Editing a minibinder against a bacterial BFN domain-containing protein

The target is a BFN domain-containing protein from bacteria.

Target sequence: MVVEAELFEIRINEVEAEQLIILVEKGGDRRLPIVIGLCEANAIQIHVHGVLPPRPLTHDLLSNTIASLGGVIERIVVSDLREGTYYAELIVRQNGEEVAIDARPSDAVALAVRAGCPIFIEEAVLDKSQVEGL

Starting minibinder sequence: NLYAVFQAIFFYLENGISDPDEVLKEFKKEYGPIEPWLADFSDEDIKLFKSMVDELRENGSKVLYRR

Modelled complex:
């Protein structure tokens, strides 16, 4: 079972080499903090701030490539947590069929904000993250 | 040029340069020839950059976005 979520926060850290995004359950209080790389944090934050670089960045190119090949990103799903690593899927519709593409959650979120598509989290992943805390 | 400010902040985080003026100098030297628009910092951009560096140093972190 999945719950819909939205991007709540992007936080950068000086001392640790790891940046953070926080997803929050829509209509609830459960939060999912995900450690991400600096490049991915940048890709997400520039889009949510409405910053338009003069040339397409990697995630812009990826979004454009999917669209040019006839795909529509319908949603992303944070689907698993294994050994401290979060897993995600892009759900892309092409020619009436769904294609699930493995992705890092950071990249999935970067594409989701560009596509304006909903973000989902498997409930089991949310439950595991609550035990581990923020 | 808000984009350039963010890229300079990430450059600061990736490098061990403590002086924010030197960070901007080295950032422009590294990326200016490749993407000249990244060297286009207004006085407002410089002020914002230094403010963000100050916050990072004081708090160890900075919230870039919150819903």
């Amino acid at each position: 079972m999945v719950v819909e979520a939205e991007l709540f926060e992007i936080r950068i850290n000086e001392v640790e080499a790891e940046q953070l995004i926080i997803l929050v359950e829509k209509g609830g209080d459960r939060r999912l903090p995900i450690v991400i790389g600096l490049c991915e944090a940048n890709a997400i934050q520039i889009h949510v701030h409405g910053v338009l670089p003069p040339r397409p960045l990697t995630h812009d190119l990826l979004s454009n490539t999917i669209a040019s090949l006839g795909g529509v990103i319908e949603r992303i799903v944070v689907s698993d947590l294994r050994e401290g690593t979060y897993y995600a899927e892009l759900i892309v519709r092409q020619n009436g069929e769904e294609v699930a593409i493995d992705a890092r959650p950071s990249d999935a979120v970067a594409l989701a904000v560009r596509a304006g598509c909903p973000i989902f989290i498997e409930e089991a992943v949310l439950d595991k993250s609550q035990v581990e805390g923020l | 040029n808000l984009y350039a400010v963010f890229q300079a902040i990430f450059f600061y985080l990736e490098n061990g340069i403590s002086d924010p003026d030197e960070v901007l100098k080295e950032f422009k030297k590294e990326y200016g020839p490749i993407e000249p628009w990244l060297a286009d910092f207004s006085d407002e951009d410089i002020k914002l950059f230094k403010s963000m560096v100050d916050e990072l140093r004081e708090n160890g972190s900075k919230v870039l976005y919150r819903r």

Every structure and binding effect described here is computed, not measured.

1. Q: What does E35D, in a binder loop, do to the starting design? A: It is predicted to be tolerated, with binding about the same. The binder's Glu35 has no steady contact with the target, and the shorter Asp35 keeps the charge while only grazing target Pro54. The starting design remains the incumbent, the best so far.

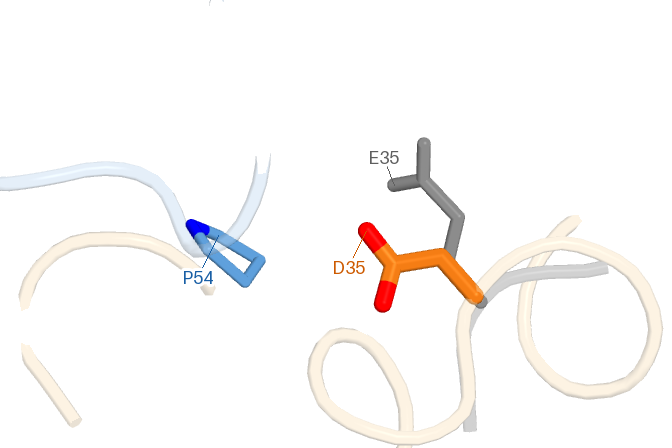
E35D near target Pro54, with the old side chain in gray, the new one in orange and the target in blue. Dashes in these pictures mark polar contacts in a single prediction; some don't hold up in repeat predictions, and the text doesn't count them.

2. Q: How does Y65R, in the binder's strand, fare? A: The variant is predicted to bind far worse. The binder's Tyr65 lies against target Leu7, Phe8, Ile10 and Val48, and shares a backbone hydrogen bond with Ile10. With arginine, the binder cannot be placed reliably. A flexible, charged side chain probably suits this nonpolar patch poorly.

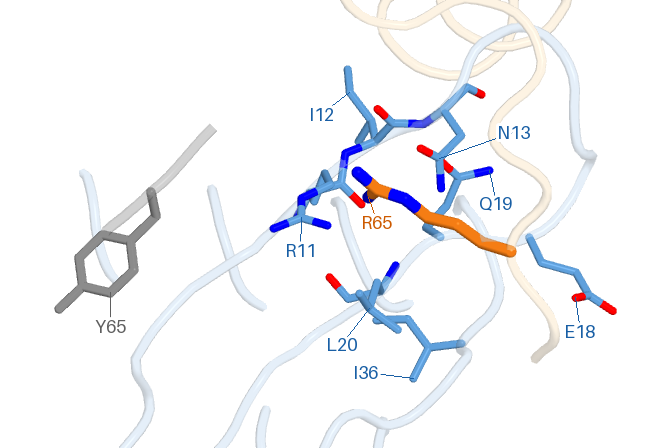
Y65R laid onto the earlier design's pose, with target residues including Arg11, Ile12, Glu18 and Gln19.

3. Q: What about Y65H at the same position? A: The modelled interaction gets much weaker, and no dependable pose emerges. Histidine keeps a ring but is smaller and more polar than tyrosine, which suggests that the patch around target Leu7 and Val48 needs a broader nonpolar surface.

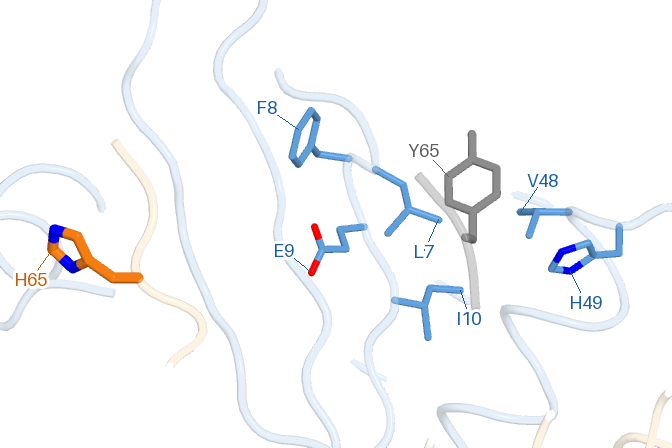
Y65H laid onto the earlier design's pose, with target Leu7, Phe8, Ile10 and Val48.

4. Q: What happens when R57F in the binder's third helix is paired with L64A in its strand? A: The pair is predicted to be severely damaging. Binder Arg57 only brushes target Glu14, whereas binder Leu64 rests against target Ile12 and Gln45 and hydrogen-bonds through its backbone to Ile10 and His49. The variant's pose is uncertain. Losing leucine's bulk is a plausible cause, but neither edit is tested alone.

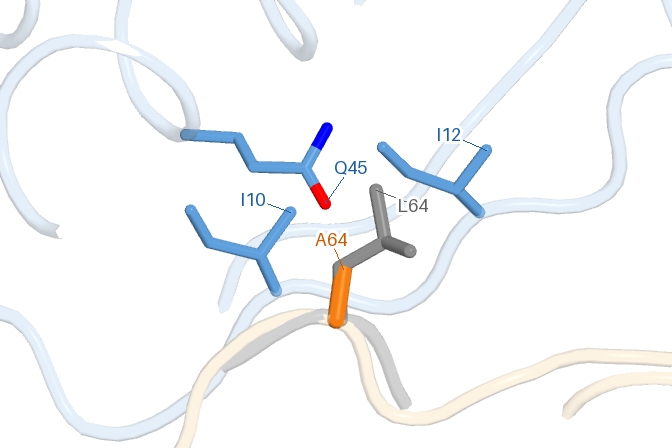
L64A with target Ile10, Ile12 and Gln45.

5. Q: How do F6H and Q7A, both in the binder's first helix, affect the design? A: The variant is predicted to bind worse. Binder Phe6 lies against target Gln45 and His49; histidine hydrogen-bonds to Gln45 but leaves His49. Binder Gln7 hydrogen-bonds to target Asn42, which alanine hardly reaches. Nearby contacts also shift, with binder Tyr3 trading target Val51 and Pro53 for Asn42. Either edit could be responsible.

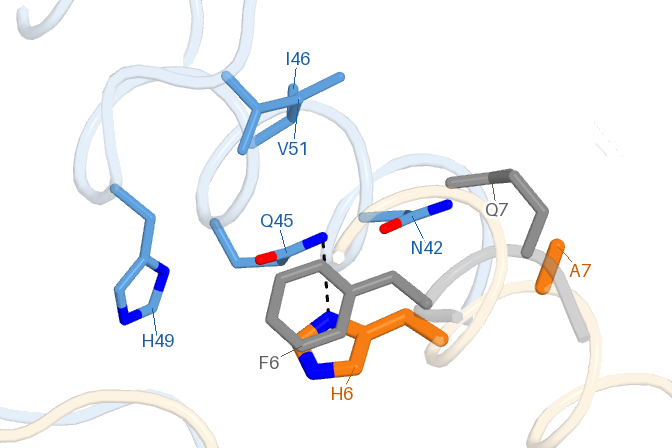
F6H and Q7A with target Asn42, Gln45, Ile46, His49 and Val51.

6. Q: What comes of combining W37A, in a binder loop, with R67K at the end of the chain? A: The variant is predicted to bind better and becomes the incumbent. Alanine gives up most of the contact between binder Trp37 and target Pro54. Lysine keeps arginine's salt bridge to target Glu6, its packing against Glu6 and Phe8, and its backbone bond to Phe8. Binder Phe6 also gains target Val51. This variant alone cannot show which edit helps.

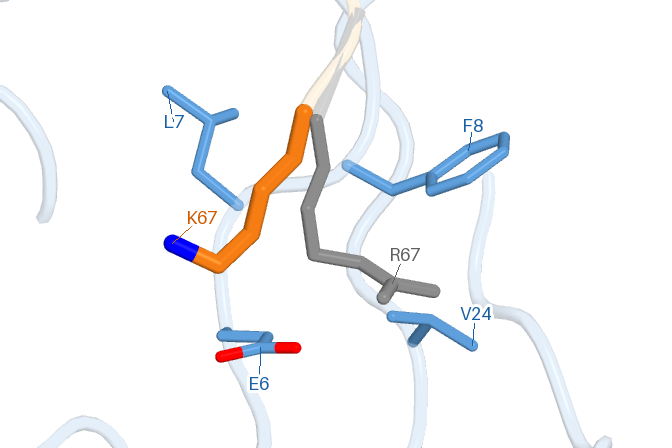
R67K with target Glu6, Leu7, Phe8 and Val24.

7. Q: How does the incumbent respond to F6L in its first helix and S61D in its strand? A: The modelled interaction gets far weaker. Binder Phe6 covers target Gln45, His49 and Val51, while binder Ser61 sits against target Arg11 and Asn13. Aspartate might seem a natural partner for that arginine, but the variant has no trustworthy pose. The lost ring, the added charge or both may be to blame.

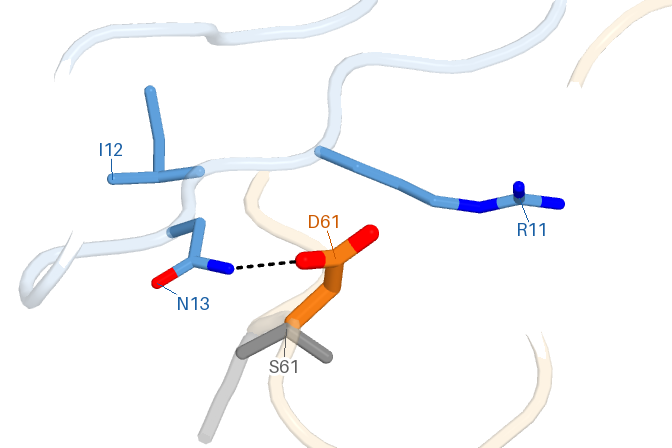
S61D with target Arg11, Ile12 and Asn13.

8. Q: What does K67R do by returning the binder's last residue to arginine? A: It is predicted to be advantageous and is carried forward. Both residues make the same kinds of contact with target Glu6 and Phe8, so the contacts do not explain the gain, though arginine's broader charged group may pair better with glutamate. The new incumbent differs from the start only by W37A, which marks that edit as favorable by itself in the predictions.

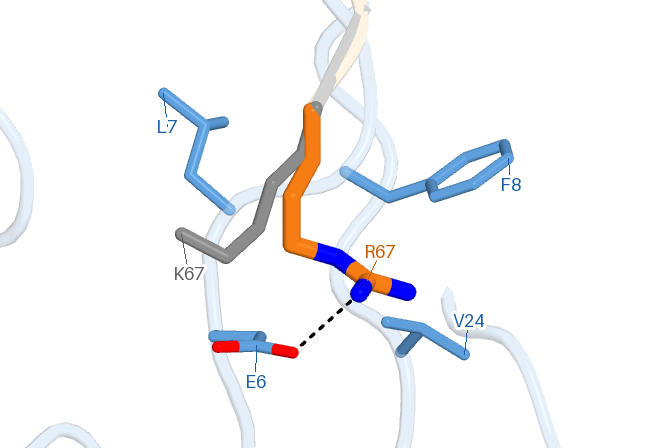
K67R with target Glu6, Leu7, Phe8 and Val24.

9. Q: What is the effect of R66M in the binder's strand? A: The variant is predicted to bind worse. Binder Arg66 touches target Phe8 and forms a salt bridge with Glu9, although it lies near the target's like-charged Arg11. Methionine rests against Phe8 and Glu9 but carries no charge. The salt bridge appears to be worth more than relief from the repulsion.

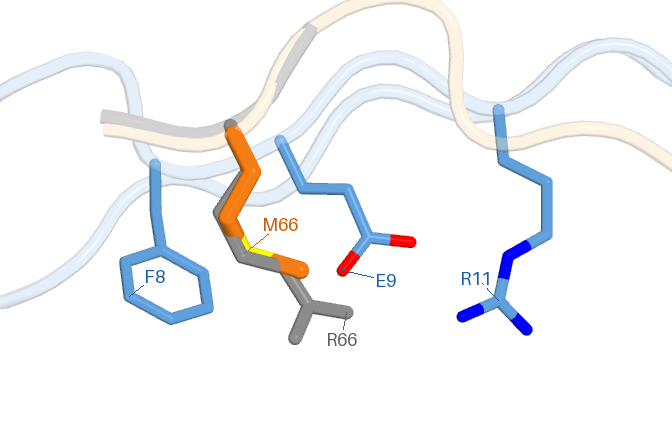
R66M with target Phe8, Glu9 and Arg11.

10. Q: How does Y65W, in the binder's strand, compare with the incumbent? A: The modelled interaction gets stronger. Tryptophan retains tyrosine's contacts with target Leu7, Phe8, Ile10, Val48 and His49, including the backbone bond to Ile10, and extends to Glu9. Taken with the arginine and histidine variants, this suggests a preference for a large, mostly nonpolar ring system. The incumbent now carries W37A and Y65W.

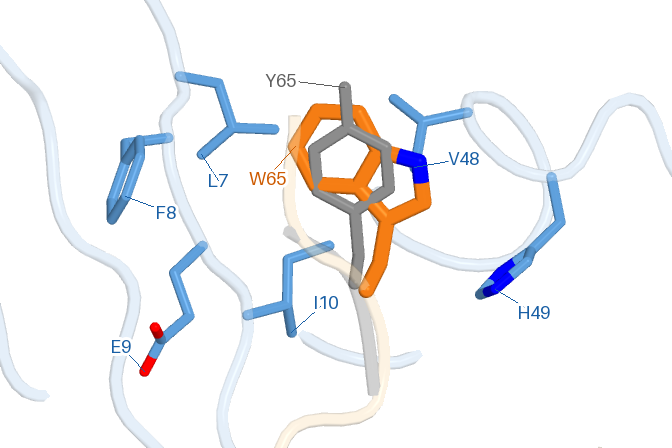
Y65W with target Leu7, Phe8, Glu9, Ile10, Val48 and His49.

11. Q: What follows from K28I in the binder's second helix? A: Predicted binding is essentially unchanged. Neither lysine nor isoleucine holds a contact with the target, which probably explains why removing the charge matters so little. The edit is not kept.

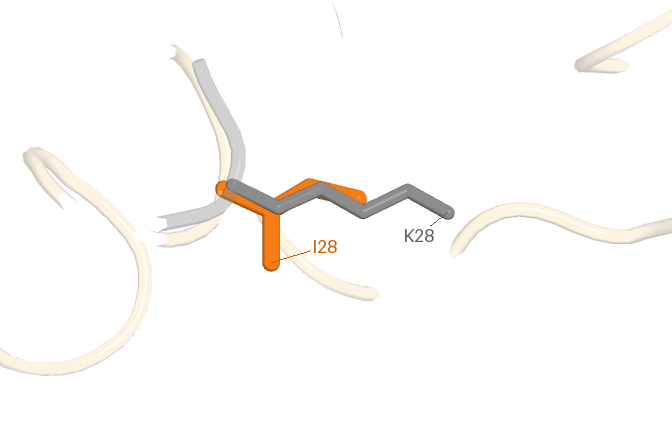
K28I, with no target residue close enough to be drawn.

12. Q: What do L56H in the binder's third helix and R66N in its strand do together? A: They are predicted to be highly damaging. In the incumbent, Leu56 meets target Ile12 and Arg66 pairs with target Glu9; the variant cannot be positioned with confidence. One edit puts a polar ring at a nonpolar contact and the other removes a salt bridge's positive partner, so both could contribute.

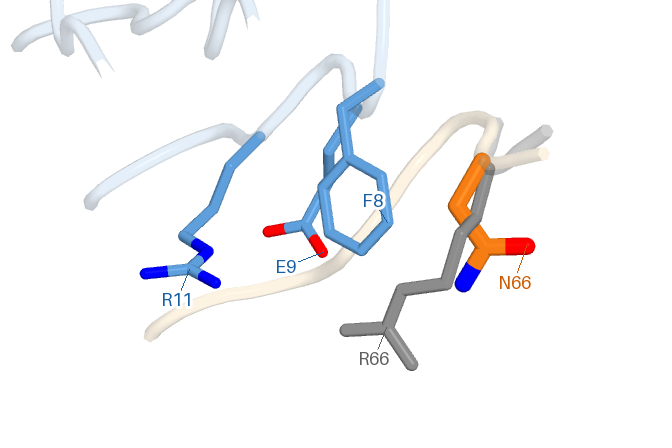
R66N with target Phe8, Glu9 and Arg11.

13. Q: How does a variant with F10Y in the first helix and R57V in the third fare? A: It is predicted to bind much worse. Binder Phe10 nestles among target Ile12, Leu38, Ala41, Asn42 and Gln45, of which tyrosine keeps only Leu38. The backbone hydrogen bond from binder Arg57 to target Glu14 also disappears with valine. There may be no room for tyrosine's hydroxyl, although the two effects cannot be separated.

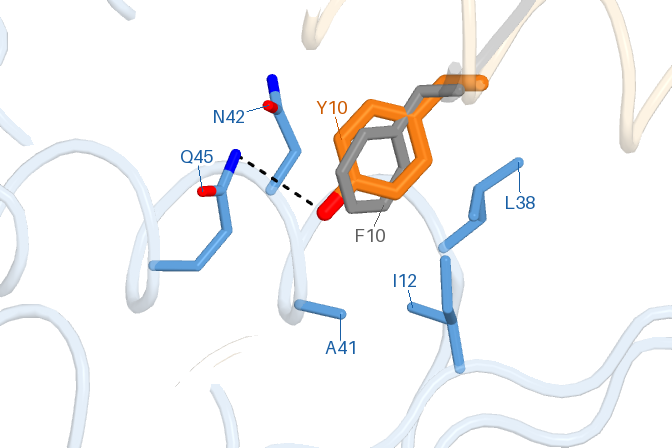
F10Y with target Ile12, Leu38, Ala41, Asn42 and Gln45.

14. Q: What happens with L13R in the binder's first helix? A: The modelled interaction gets much weaker. Binder Leu13 fits against target Ile12, Glu14 and Leu38. Arginine adds hydrogen bonds to target Gln19 and the backbone of Asn13, Glu14 and Glu16, but abandons Ile12. Binder Phe10, Tyr12 and Trp65 lose some packing too. The new bonds apparently cannot repay the lost fit and the cost of partly burying a charge.

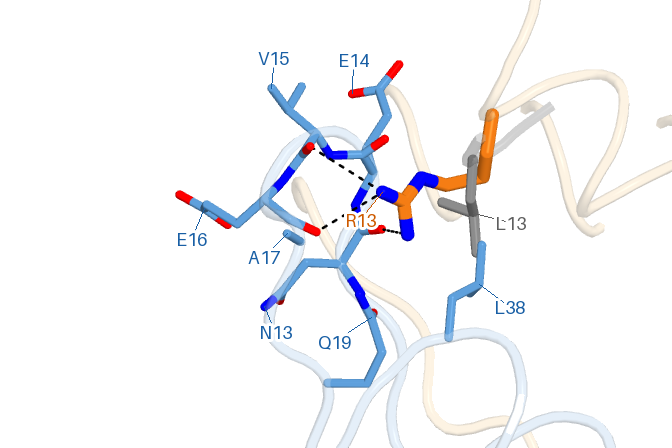
L13R with target Asn13, Glu14, Glu16, Gln19 and Leu38.

15. Q: What does A37S, in a binder loop, do? A: It is predicted to be tolerated, with no clear gain or loss. Serine, like alanine, only skims target Pro54, while binder Phe6 picks up target Ile46. Either small side chain seems to serve, and the incumbent keeps Ala37.

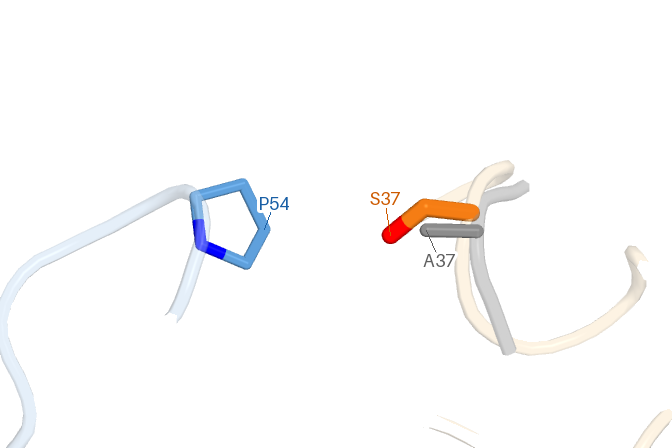
A37S with target Pro54.

16. Q: How does the design take F6K in its first helix? A: The edit is predicted to be severely damaging. Instead of lying on target Gln45, His49 and Val51 as phenylalanine does, lysine forms a salt bridge with target Glu18 in a shifted pose. Binder Tyr3 moves from target Ile46 and Pro53 to Val35, and binder Leu2 leaves target Val51. The ring probably helps hold this helix in place.

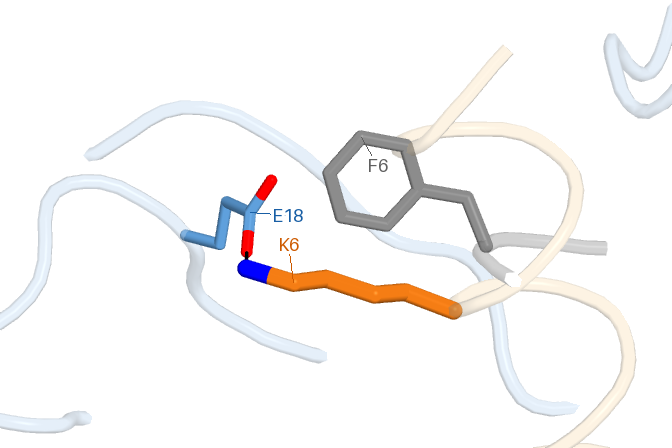
F6K with target Glu18, the old binder laid onto the new pose.

17. Q: What is the result of L13F in the binder's first helix? A: The variant is predicted to bind far worse. Phenylalanine keeps leucine's contacts with target Ile12, Glu14 and Leu38 and adds Asn13, but the binder's neighboring Phe10 loses target Ile12 and Ala41. Since arginine also disturbs Phe10, larger side chains here may crowd it whether they are charged or nonpolar.

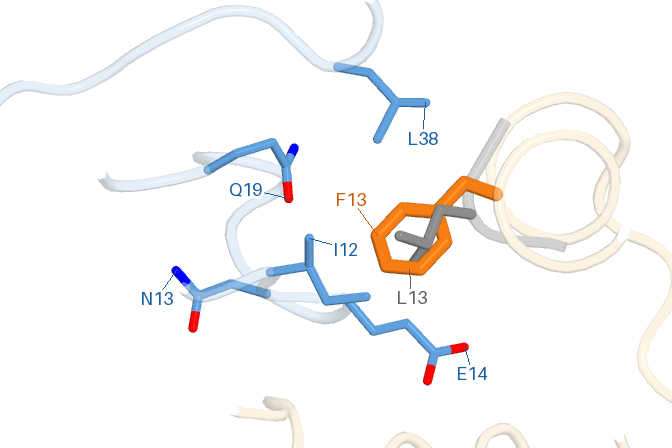
L13F with target Ile12, Asn13, Glu14, Gln19 and Leu38.

18. Q: What about K62W in the binder's strand? A: The modelled interaction gets far weaker. The backbone hydrogen bond to target Ile12 survives, but binder Ser61 loses target Arg11 and Asn13, while binder Leu64 gains packing against target Ile10 and His49. The bulky ring may alter how the strand lies, though the contacts only partly explain so large a drop.

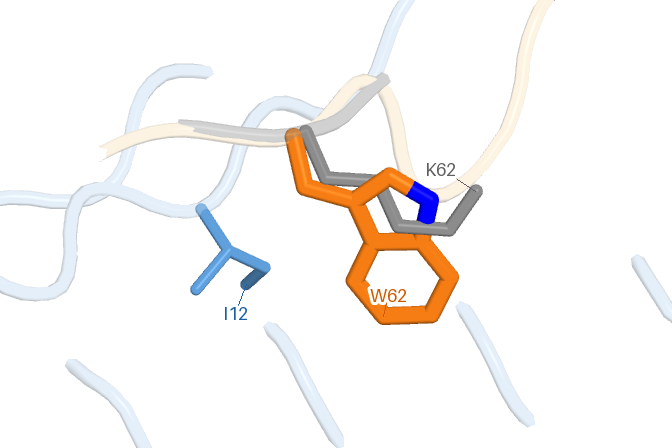
K62W with target Ile12.

19. Q: How do L2G in the binder's first helix and G60A in the loop before its strand perform? A: Together they are predicted to be very damaging. Glycine loses leucine's contact with target Val51, and binder Tyr3 and Phe6 lose target Ile46 and Val51, respectively. Ala60 keeps the binder's backbone bond to target Glu14. The losses hint at a loosened helix, but strain from replacing a loop glycine cannot be excluded.

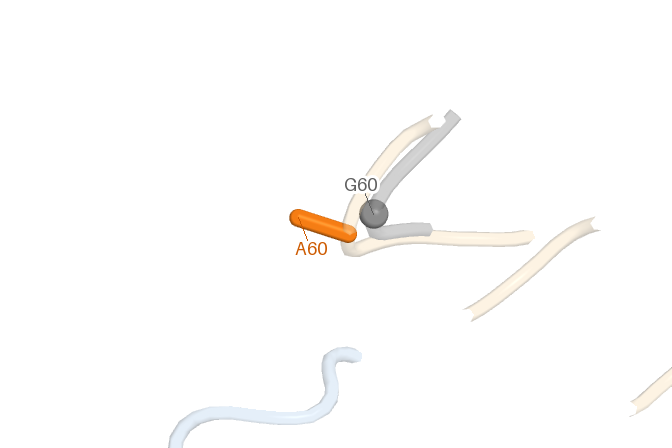
G60A, with no target residue close enough to be drawn.

The best design overall carries W37A and Y65W and is predicted to bind far better than the start, with a confidently modelled interface.

Final sequence: NLYAVFQAIFFYLENGISDPDEVLKEFKKEYGPIEPALADFSDEDIKLFKSMVDELRENGSKVLWRR

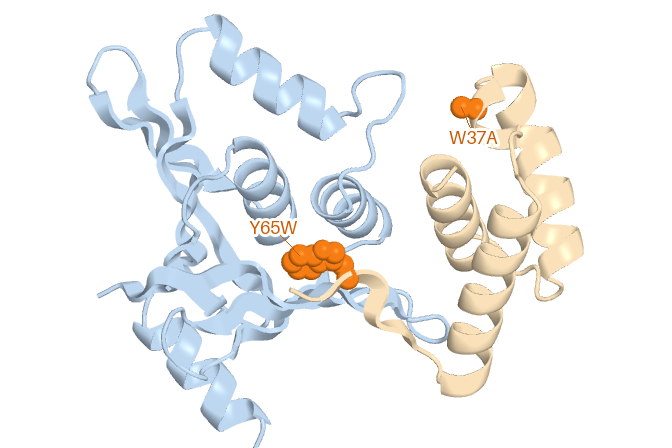
The whole final complex, with the target in pale blue, the binder in pale orange and the W37A and Y65W side chains as orange spheres.

For this target, the predictions favor a binder that pairs its backbone along target Phe8, Ile10, Ile12 and Glu14 and lays a helix alongside. On the binder's strand, position 65 calls for a large aromatic residue against target Leu7, Ile10 and Val48, with tryptophan ahead of tyrosine and both far ahead of histidine or arginine. Arginines at binder positions 66 and 67 complement target Glu9 and Glu6, outperforming methionine and lysine, respectively.

On the binder's first helix, the predictions favor Phe6 against target Gln45, His49 and Val51, and a moderately sized, nonpolar Leu13 against target Ile12 and Leu38. The binder's nonpolar Leu2, Phe10, Leu56 and Leu64 and its hydrogen-bonding Gln7 also look worth keeping, though that evidence comes from paired edits. A small residue is preferred to tryptophan at binder position 37, while positions 28 and 35 tolerate the edits tried.

The changes to avoid in the binder are a positive charge at positions 6, 13 or 65 and a bulky ring at 13 or 62. In these models, a new hydrogen bond or salt bridge does not make up for disrupted nonpolar packing.